The target is a PilZ domain-containing protein from Acidobacteriota.

Target sequence: MQRTRYPERRRTVRLPLQIPVKVRCRLPEGETIDLQASTYVISAHGALLLMDTPLIPGQSVRIFNEMTAESAECHVTSLREKRERRFVGVTFTSPNTDFWHIVFPKSGTRQAVRSPQTGALVPPGFRQDDHNQF

Starting nanobody: QVQLQESGGGLVQAGGSLRLSCAASGNVSSINTVGWYRQAPGKEREFVAGIISVVLIYADSVKGRFTISRDNAKNTVYLQMNSLKPEDTAVYYCAAVLWGGTKFYWGQGTQVTVSS

The two are predicted to dock like this:
């Protein structure tokens, strides 16, 4: 019997990195379309996208990382419009912690993400705005 | 409105090293990402290495052998290629995406040929 563990010491860190993406989605009539977008914020579990086209929360989409050509299935979790900008939250349907090729720091650490090749740091001061929910 | 020019390609024996340069001009202050891509004959273009802000990412096939770096004073991105293999033979392209945009700006490419 496994002991129940509370996840209060596990949190998703969000990074305000812009990554070009393509969003493949199925319209209600069954047509598949491709939409260009970029991430506004990323995490190990998904992203907040800047898009020109609204998507419906609950809708399934396929997200392509246009830098690496990798893709993943996602669900739309939110749609928000602010100052004529459209933000679409998506979450990976299955765990895909390597999709962004970013090592996300664990909650409570002050150490920034670093590249093993150069030692370069993502500054720990990267913060989401109040409207960066996904 | 960014122009990219690759240089440094050539012929090298397997196990050798080569350094590619990508010089950027135009609206360089708006560049958000820079990447190296390669295309071998008969294959699709594939990602090699990239810089997103200050984060470096690499394709698995080159990790540990290739190093991407940037010289901001020269607006130039480098790809240091070590332990080269014949399967690294390709035309190498530099690409950039501007902040707030989705369009890829591509260089013309530079040929790398690794002989066995």
């Amino acid at each position: 019997m496994q002991r129940t563990r509370y996840p209060e010491r596990r949190r998703t860190v969000r990074l305000p990195l812009q990554i070009p993406v393509k969003v493949r989605c199925r319209l209600p009539e069954g047509e598949t379309i491709d939409l260009q977008a970029s991430t506004y914020v990323i995490s190990a579990h998904g992203a907040l996208l800047l898009m020109d086209t609204p998507l419906i929360p609950g809708q399934s989409v396929r997200i392509f990382n246009e830098m690496t050509a990798e893709s993943a299935e996602c669900h739309v979790t939110s749609l928000r419009e602010k100052r004529e900008r459209r933000f679409v939250g998506v979450t990976f349907t299955s765990p895909n912690t390597d999709f962004w090729h970013i090592v996300f720091p664990k909650s409570g650490t002050r150490q920034a993400v670093r590249s093993p090749q150069t030692g370069a740091l993502v500054p720990p001061g990267f913060r989401q705005d109040d409207h960066n929910q996904f | 409105q960014v122009q990219l020019q690759e240089s440094g390609g050539g012929l090298v024996q397997a196990g050798g090293s080569l350094r590619l340069s990508c010089a950027a001009s135009g609206n360089v202050s708006s560049i958000n990402t820079v990447g190296w891509y390669r295309q071998a004959p008969g294959k699709e273009r594939e990602f090699v290495a990239g810089i997103i802000s200050v984060v470096l990412i690499y394709a698995d096939s080159v990790k540990g052998r290739f190093t991407i770096s940037r010289d901001n004073a020269k607006n130039t991105v480098y790809l240091q290629m070590n332990s080269l293999k014949p399967e690294d033979t390709a035309v190498y392209y530099c690409a950039a995406v501007l902040w707030g945009g989705t369009k890829f700006y591509w260089g013309q490419g530079t040929q790398v040929t690794v002989s066995s």

Every structure and binding outcome here is a computed prediction, with no measurement behind it.

## Round 1: V55I and F104Y

We begin with V55I in CDR2 and F104Y in CDR3. The valine rests against target I102, the phenylalanine against target P20 and E66. If I had to sum up the prediction, it'd be much worse. No reliable binding arrangement emerges, and we can't blame either swap alone.

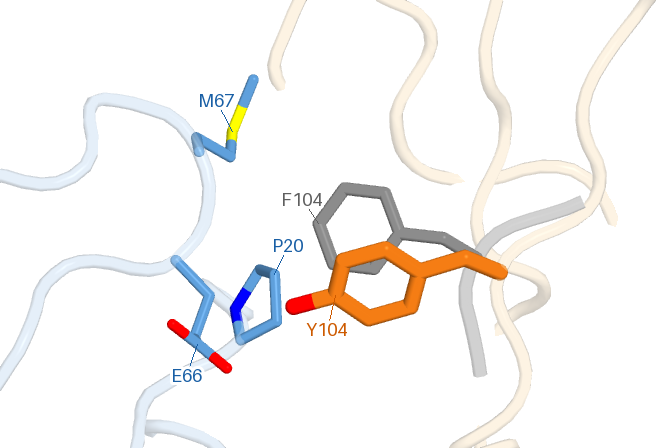
F104Y overlaid on the earlier pose near target P20, E66 and M67, with the old side chain gray, the new orange and the target's residues blue. Throughout, dashed lines are the polar contacts of just the one model drawn; the text counts only contacts that most of the models share.

## Round 2: L56N and Y58D

Consider L56N and Y58D, replacing CDR2 residues that contact target T118 and Q117. Predicted affinity hardly changes, so the start remains our working design. The binder shifts, with N56 grazing target S115 and D58 making a backbone hydrogen bond with target H101, perhaps compensating for lost packing.

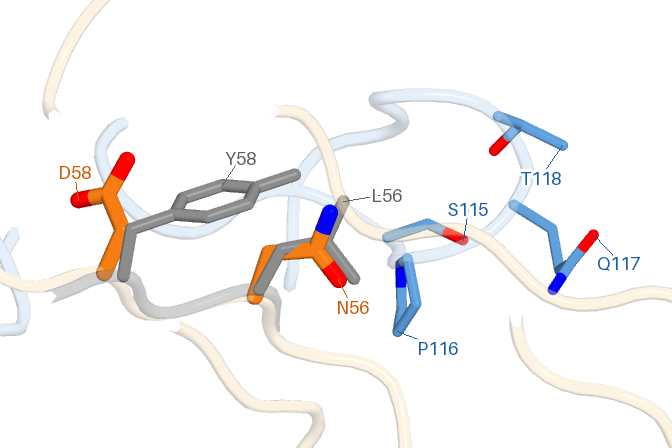
L56N and Y58D beside target S115 through T118.

## Round 3: G101Q

G101Q adds a side chain to a CDR3 glycine that brushes target Q18. In predicted binding, this variant falls far below the working design. It finds no convincing placement; perhaps this version of the loop needs glycine's flexibility.

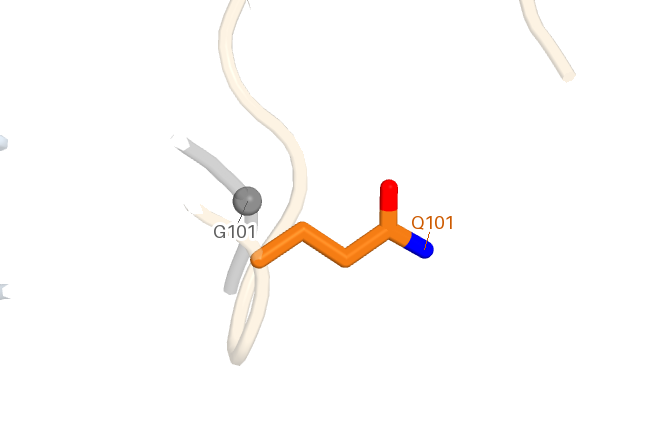
G101Q, with no target residue close enough to draw.

## Round 4: I57L

In CDR2, I57L reshapes a side chain lying against target M67 and H101. Carrying it, the nanobody is expected to bind far more weakly. Its placement becomes uncertain. Leucine is similarly hydrophobic, so branching probably matters here.

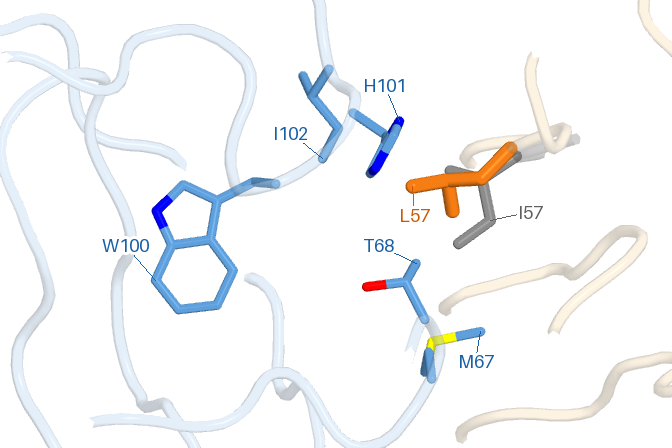
I57L near target M67, T68 and W100 through I102.

## Round 5: V54D and W99F

Next come V54D in CDR2, where valine contacts target V122, and W99F in CDR3, where tryptophan skims target Q18. With both present, modelled binding appears enhanced, and this becomes the working design. The binder shifts, settling F99 against target P116 and leaving D54 just within reach of target R114 and L121. The smaller ring may fit better, or aspartate may suit the nearby arginine.

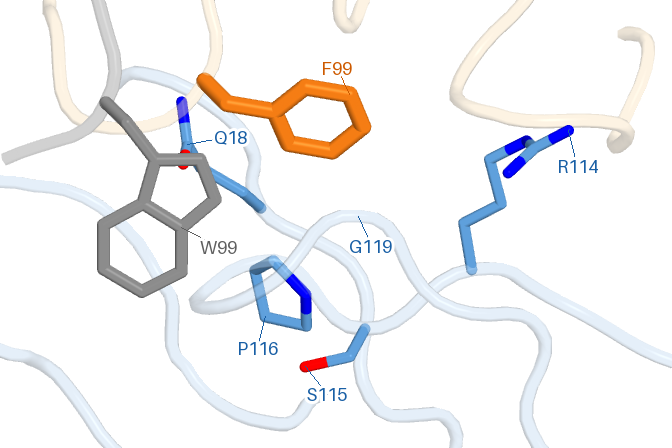
W99F near target Q18, R114 and P116.

## Round 6: V97Y and F99S

Within CDR3, V97Y enlarges a residue lightly touching target Q18 and P20, while F99S removes the ring against target P116. Together they make predicted binding much weaker. In a shifted pose, Y97 meets target P20, S99 hydrogen-bonds to target Q18, and CDR2 gains packing. But binder L98, G100 and G101 lose their backbone bonds to target Q18, which likely outweighs those gains.

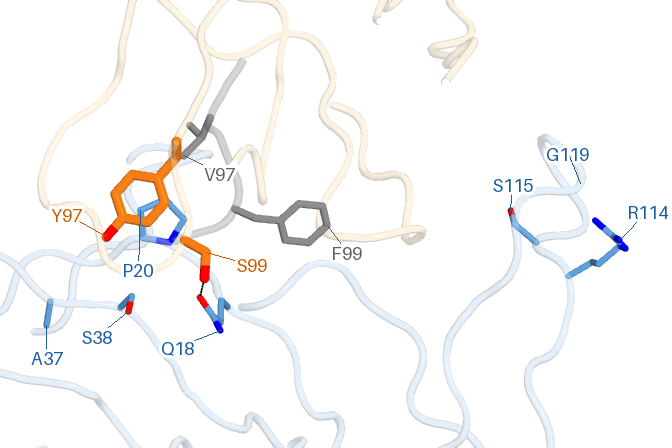
V97Y and F99S near target Q18, P20, A37 and R114.

## Round 7: I57S

I57S puts a small polar residue where isoleucine nestles against target M67, H101 and I102. The computed verdict, briefly, is far worse. Serine hydrogen-bonds to the backbone of target H101, but binder L98 and G101 lose their bonds to target Q18. Hydrophobic bulk here may steady the wider interface.

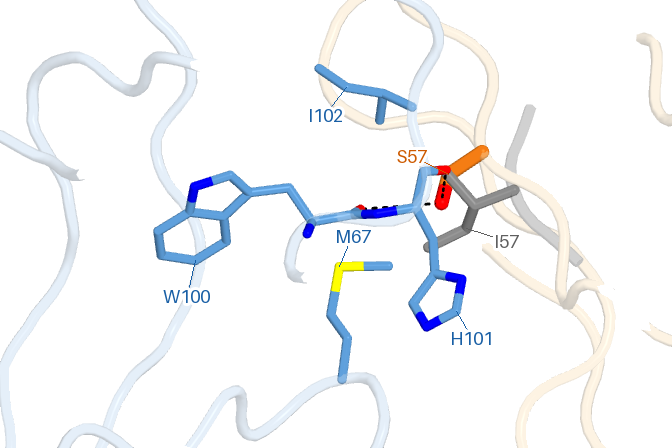
I57S beside target M67, W100, H101 and I102.

## Round 8: I52V

Take I52V, trimming a CDR2 side chain that contacts target L17, I19 and M67. Relative to the working design, predicted affinity is lowered. Valine keeps the other contacts but loses target I19, suggesting that isoleucine's extra carbon helps fill this hydrophobic patch.

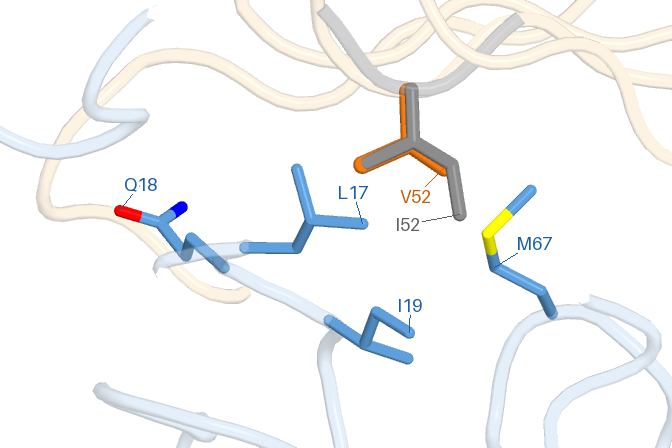
I52V beside target L17, Q18, I19 and M67.

## Round 9: S53M and F99M

S53M replaces a CDR2 serine against target R114, and F99M replaces the ring on target P116. This variant is predicted to underperform the working design by a wide margin. With no dependable pose, the contacts can't tell us why.

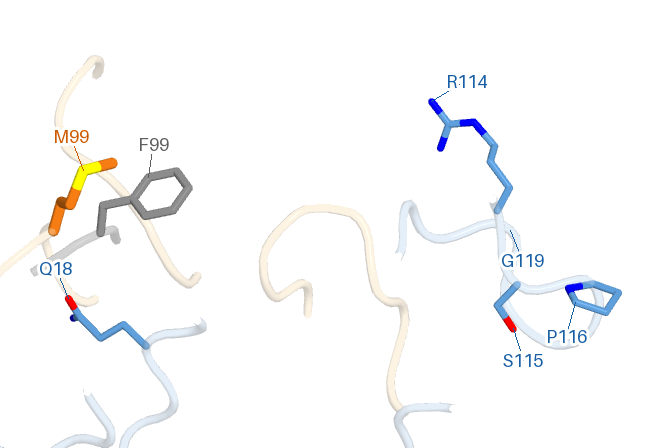
F99M near target Q18, R114 and P116.

## Round 10: L98F and T102N

In CDR3, L98F alters a residue whose backbone bonds to target Q18, and T102N alters one resting on target A37. With these swaps, we expect a much weaker binder. No trustworthy arrangement appears; crowding by the ring or loss of threonine's packing could be responsible.

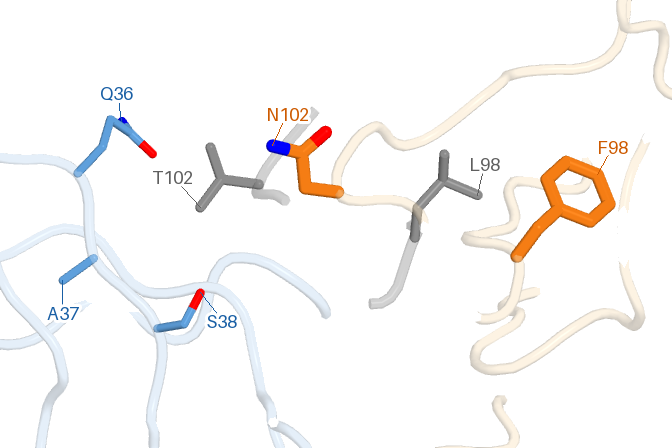
L98F and T102N overlaid on the earlier pose near target Q36, A37 and S38.

## Round 11: G100S and G101L

G100S and G101L replace CDR3 glycines whose backbones both hydrogen-bond to target Q18. In their presence, predicted binding is sharply diminished. The binder has no clear placement, possibly because these side chains disfavor the turn presenting that backbone.

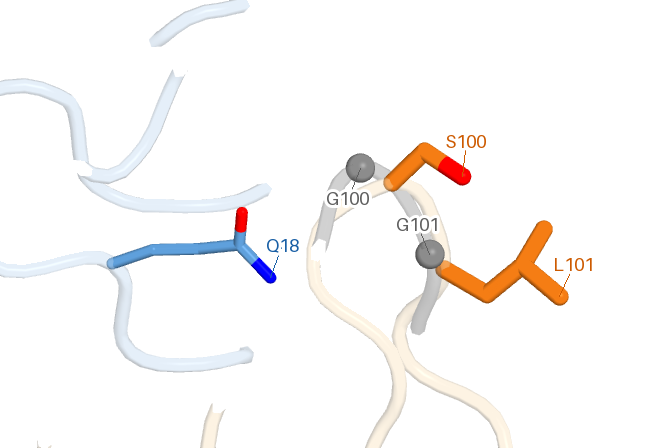
G100S and G101L overlaid on the earlier pose beside target Q18.

## Round 12: Y58H

Y58H changes a CDR2 tyrosine that now only grazes target H101. The swap makes computed binding far weaker. Histidine brushes target H101 and T118, while the pose shifts and binder G101 loses its bond to target Q18. The cost may therefore be indirect.

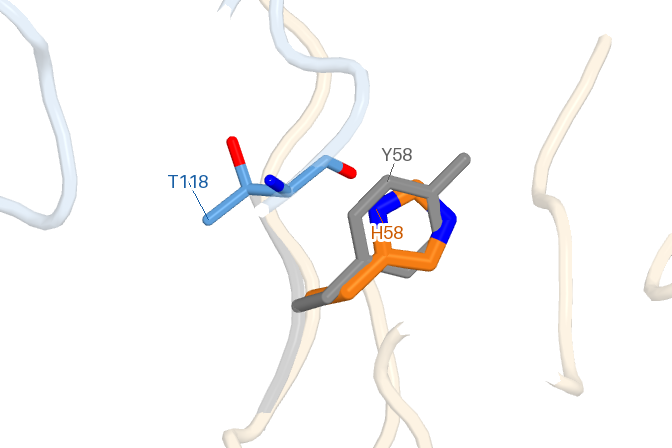
Y58H near target T118, with the old binder overlaid on the new pose.

## Round 13: L56T

L56T makes a CDR2 residue that skims target H101 smaller and more polar. In a word, the prediction is better, so T56 joins D54 and F99 in the working design. Threonine only brushes target A120, so the contacts don't explain the gain.

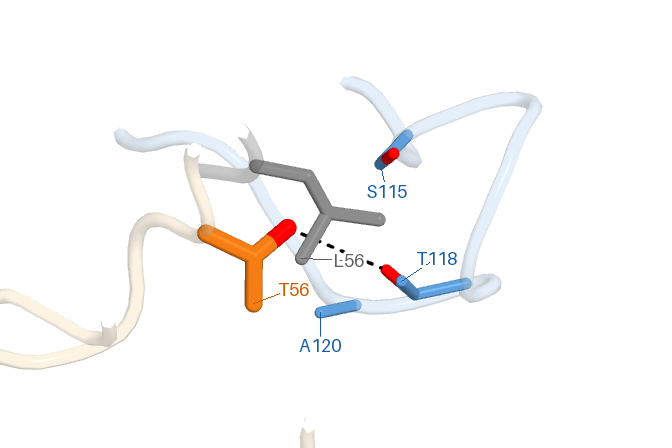
L56T near target S115, T118 and A120.

## Round 14: N32Y, F99R and G101Q

Consider N32Y, F99R and G101Q together. In CDR1, N32 hydrogen-bonds to the backbone of target Q18, a residue that binder F99 and G101 now touch only lightly. Predicted affinity is raised, and all three swaps carry forward.

Y32 keeps the hydrogen bond and adds packing against target Q18, Q101 bonds to that residue through its own backbone, and R99 merely grazes it. Binder F104 gains contact with target M67 as binder I57 loses it. A fuller grip on target Q18 may explain the gain, though no swap earns separate credit. Remember that G101Q alone fares badly in the starting design, so context seems to matter.

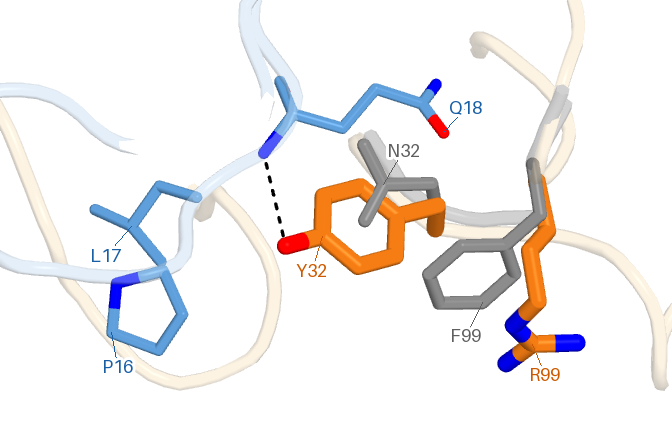
N32Y and F99R near target P16, L17 and Q18.

## Round 15: Y58T

Y58T removes the CDR2 ring that lightly touches target H101. This variant's predicted binding parallels the working design, which we keep. Threonine makes no lasting contact, suggesting that the ring is dispensable here, although histidine's earlier result warns against assuming any replacement will do.

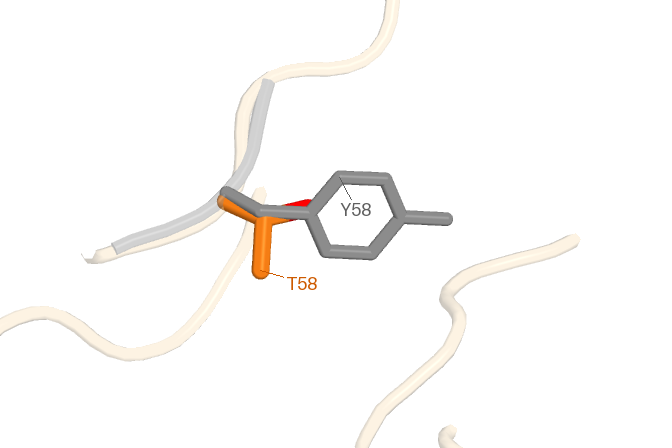
Y58T, with no target residue near enough to show.

## What the predictions favor

The overall best design carries N32Y, V54D, L56T, W99R and G101Q, and is predicted to bind far better than the start.

Its sequence: QVQLQESGGGLVQAGGSLRLSCAASGNVSSIYTVGWYRQAPGKEREFVAGIISDVTIYADSVKGRFTISRDNAKNTVYLQMNSLKPEDTAVYYCAAVLRGQTKFYWGQGTQVTVSS

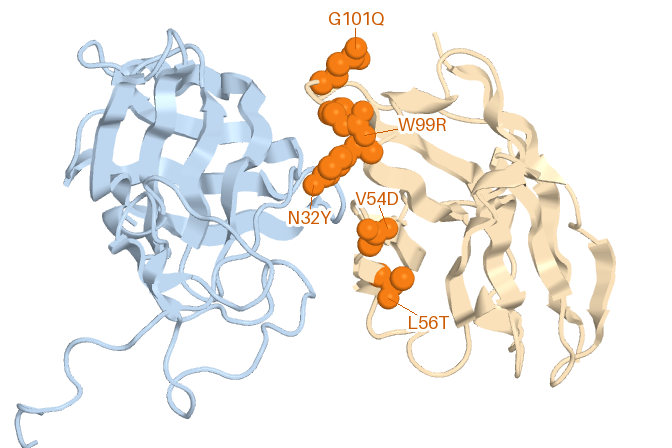
The whole final complex, with the target pale blue, the binder pale orange and changed side chains as orange spheres.

So what does this target want? The predictions favor surrounding target Q18 with backbone hydrogen bonds from binder positions 98, 100 and 101, alongside a tyrosine at 32. They also favor hydrophobic cover: binder I52 across target L17, I19 and M67, binder V55 on target L17 and I102, and binder I57 against target H101. The binder's T33 and aromatic Y37, F47 and F104 gather around target M67, while its T102 meets target A37, though none of these is tested alone. Polar residues are accommodated at binder positions 54, 56 and 99.

On the binder, avoid shortening I52, reshaping or shrinking I57, and trading the CDR3 backbone bonds for new side-chain contacts. Judge any swap of that loop's glycines together with the residues around it.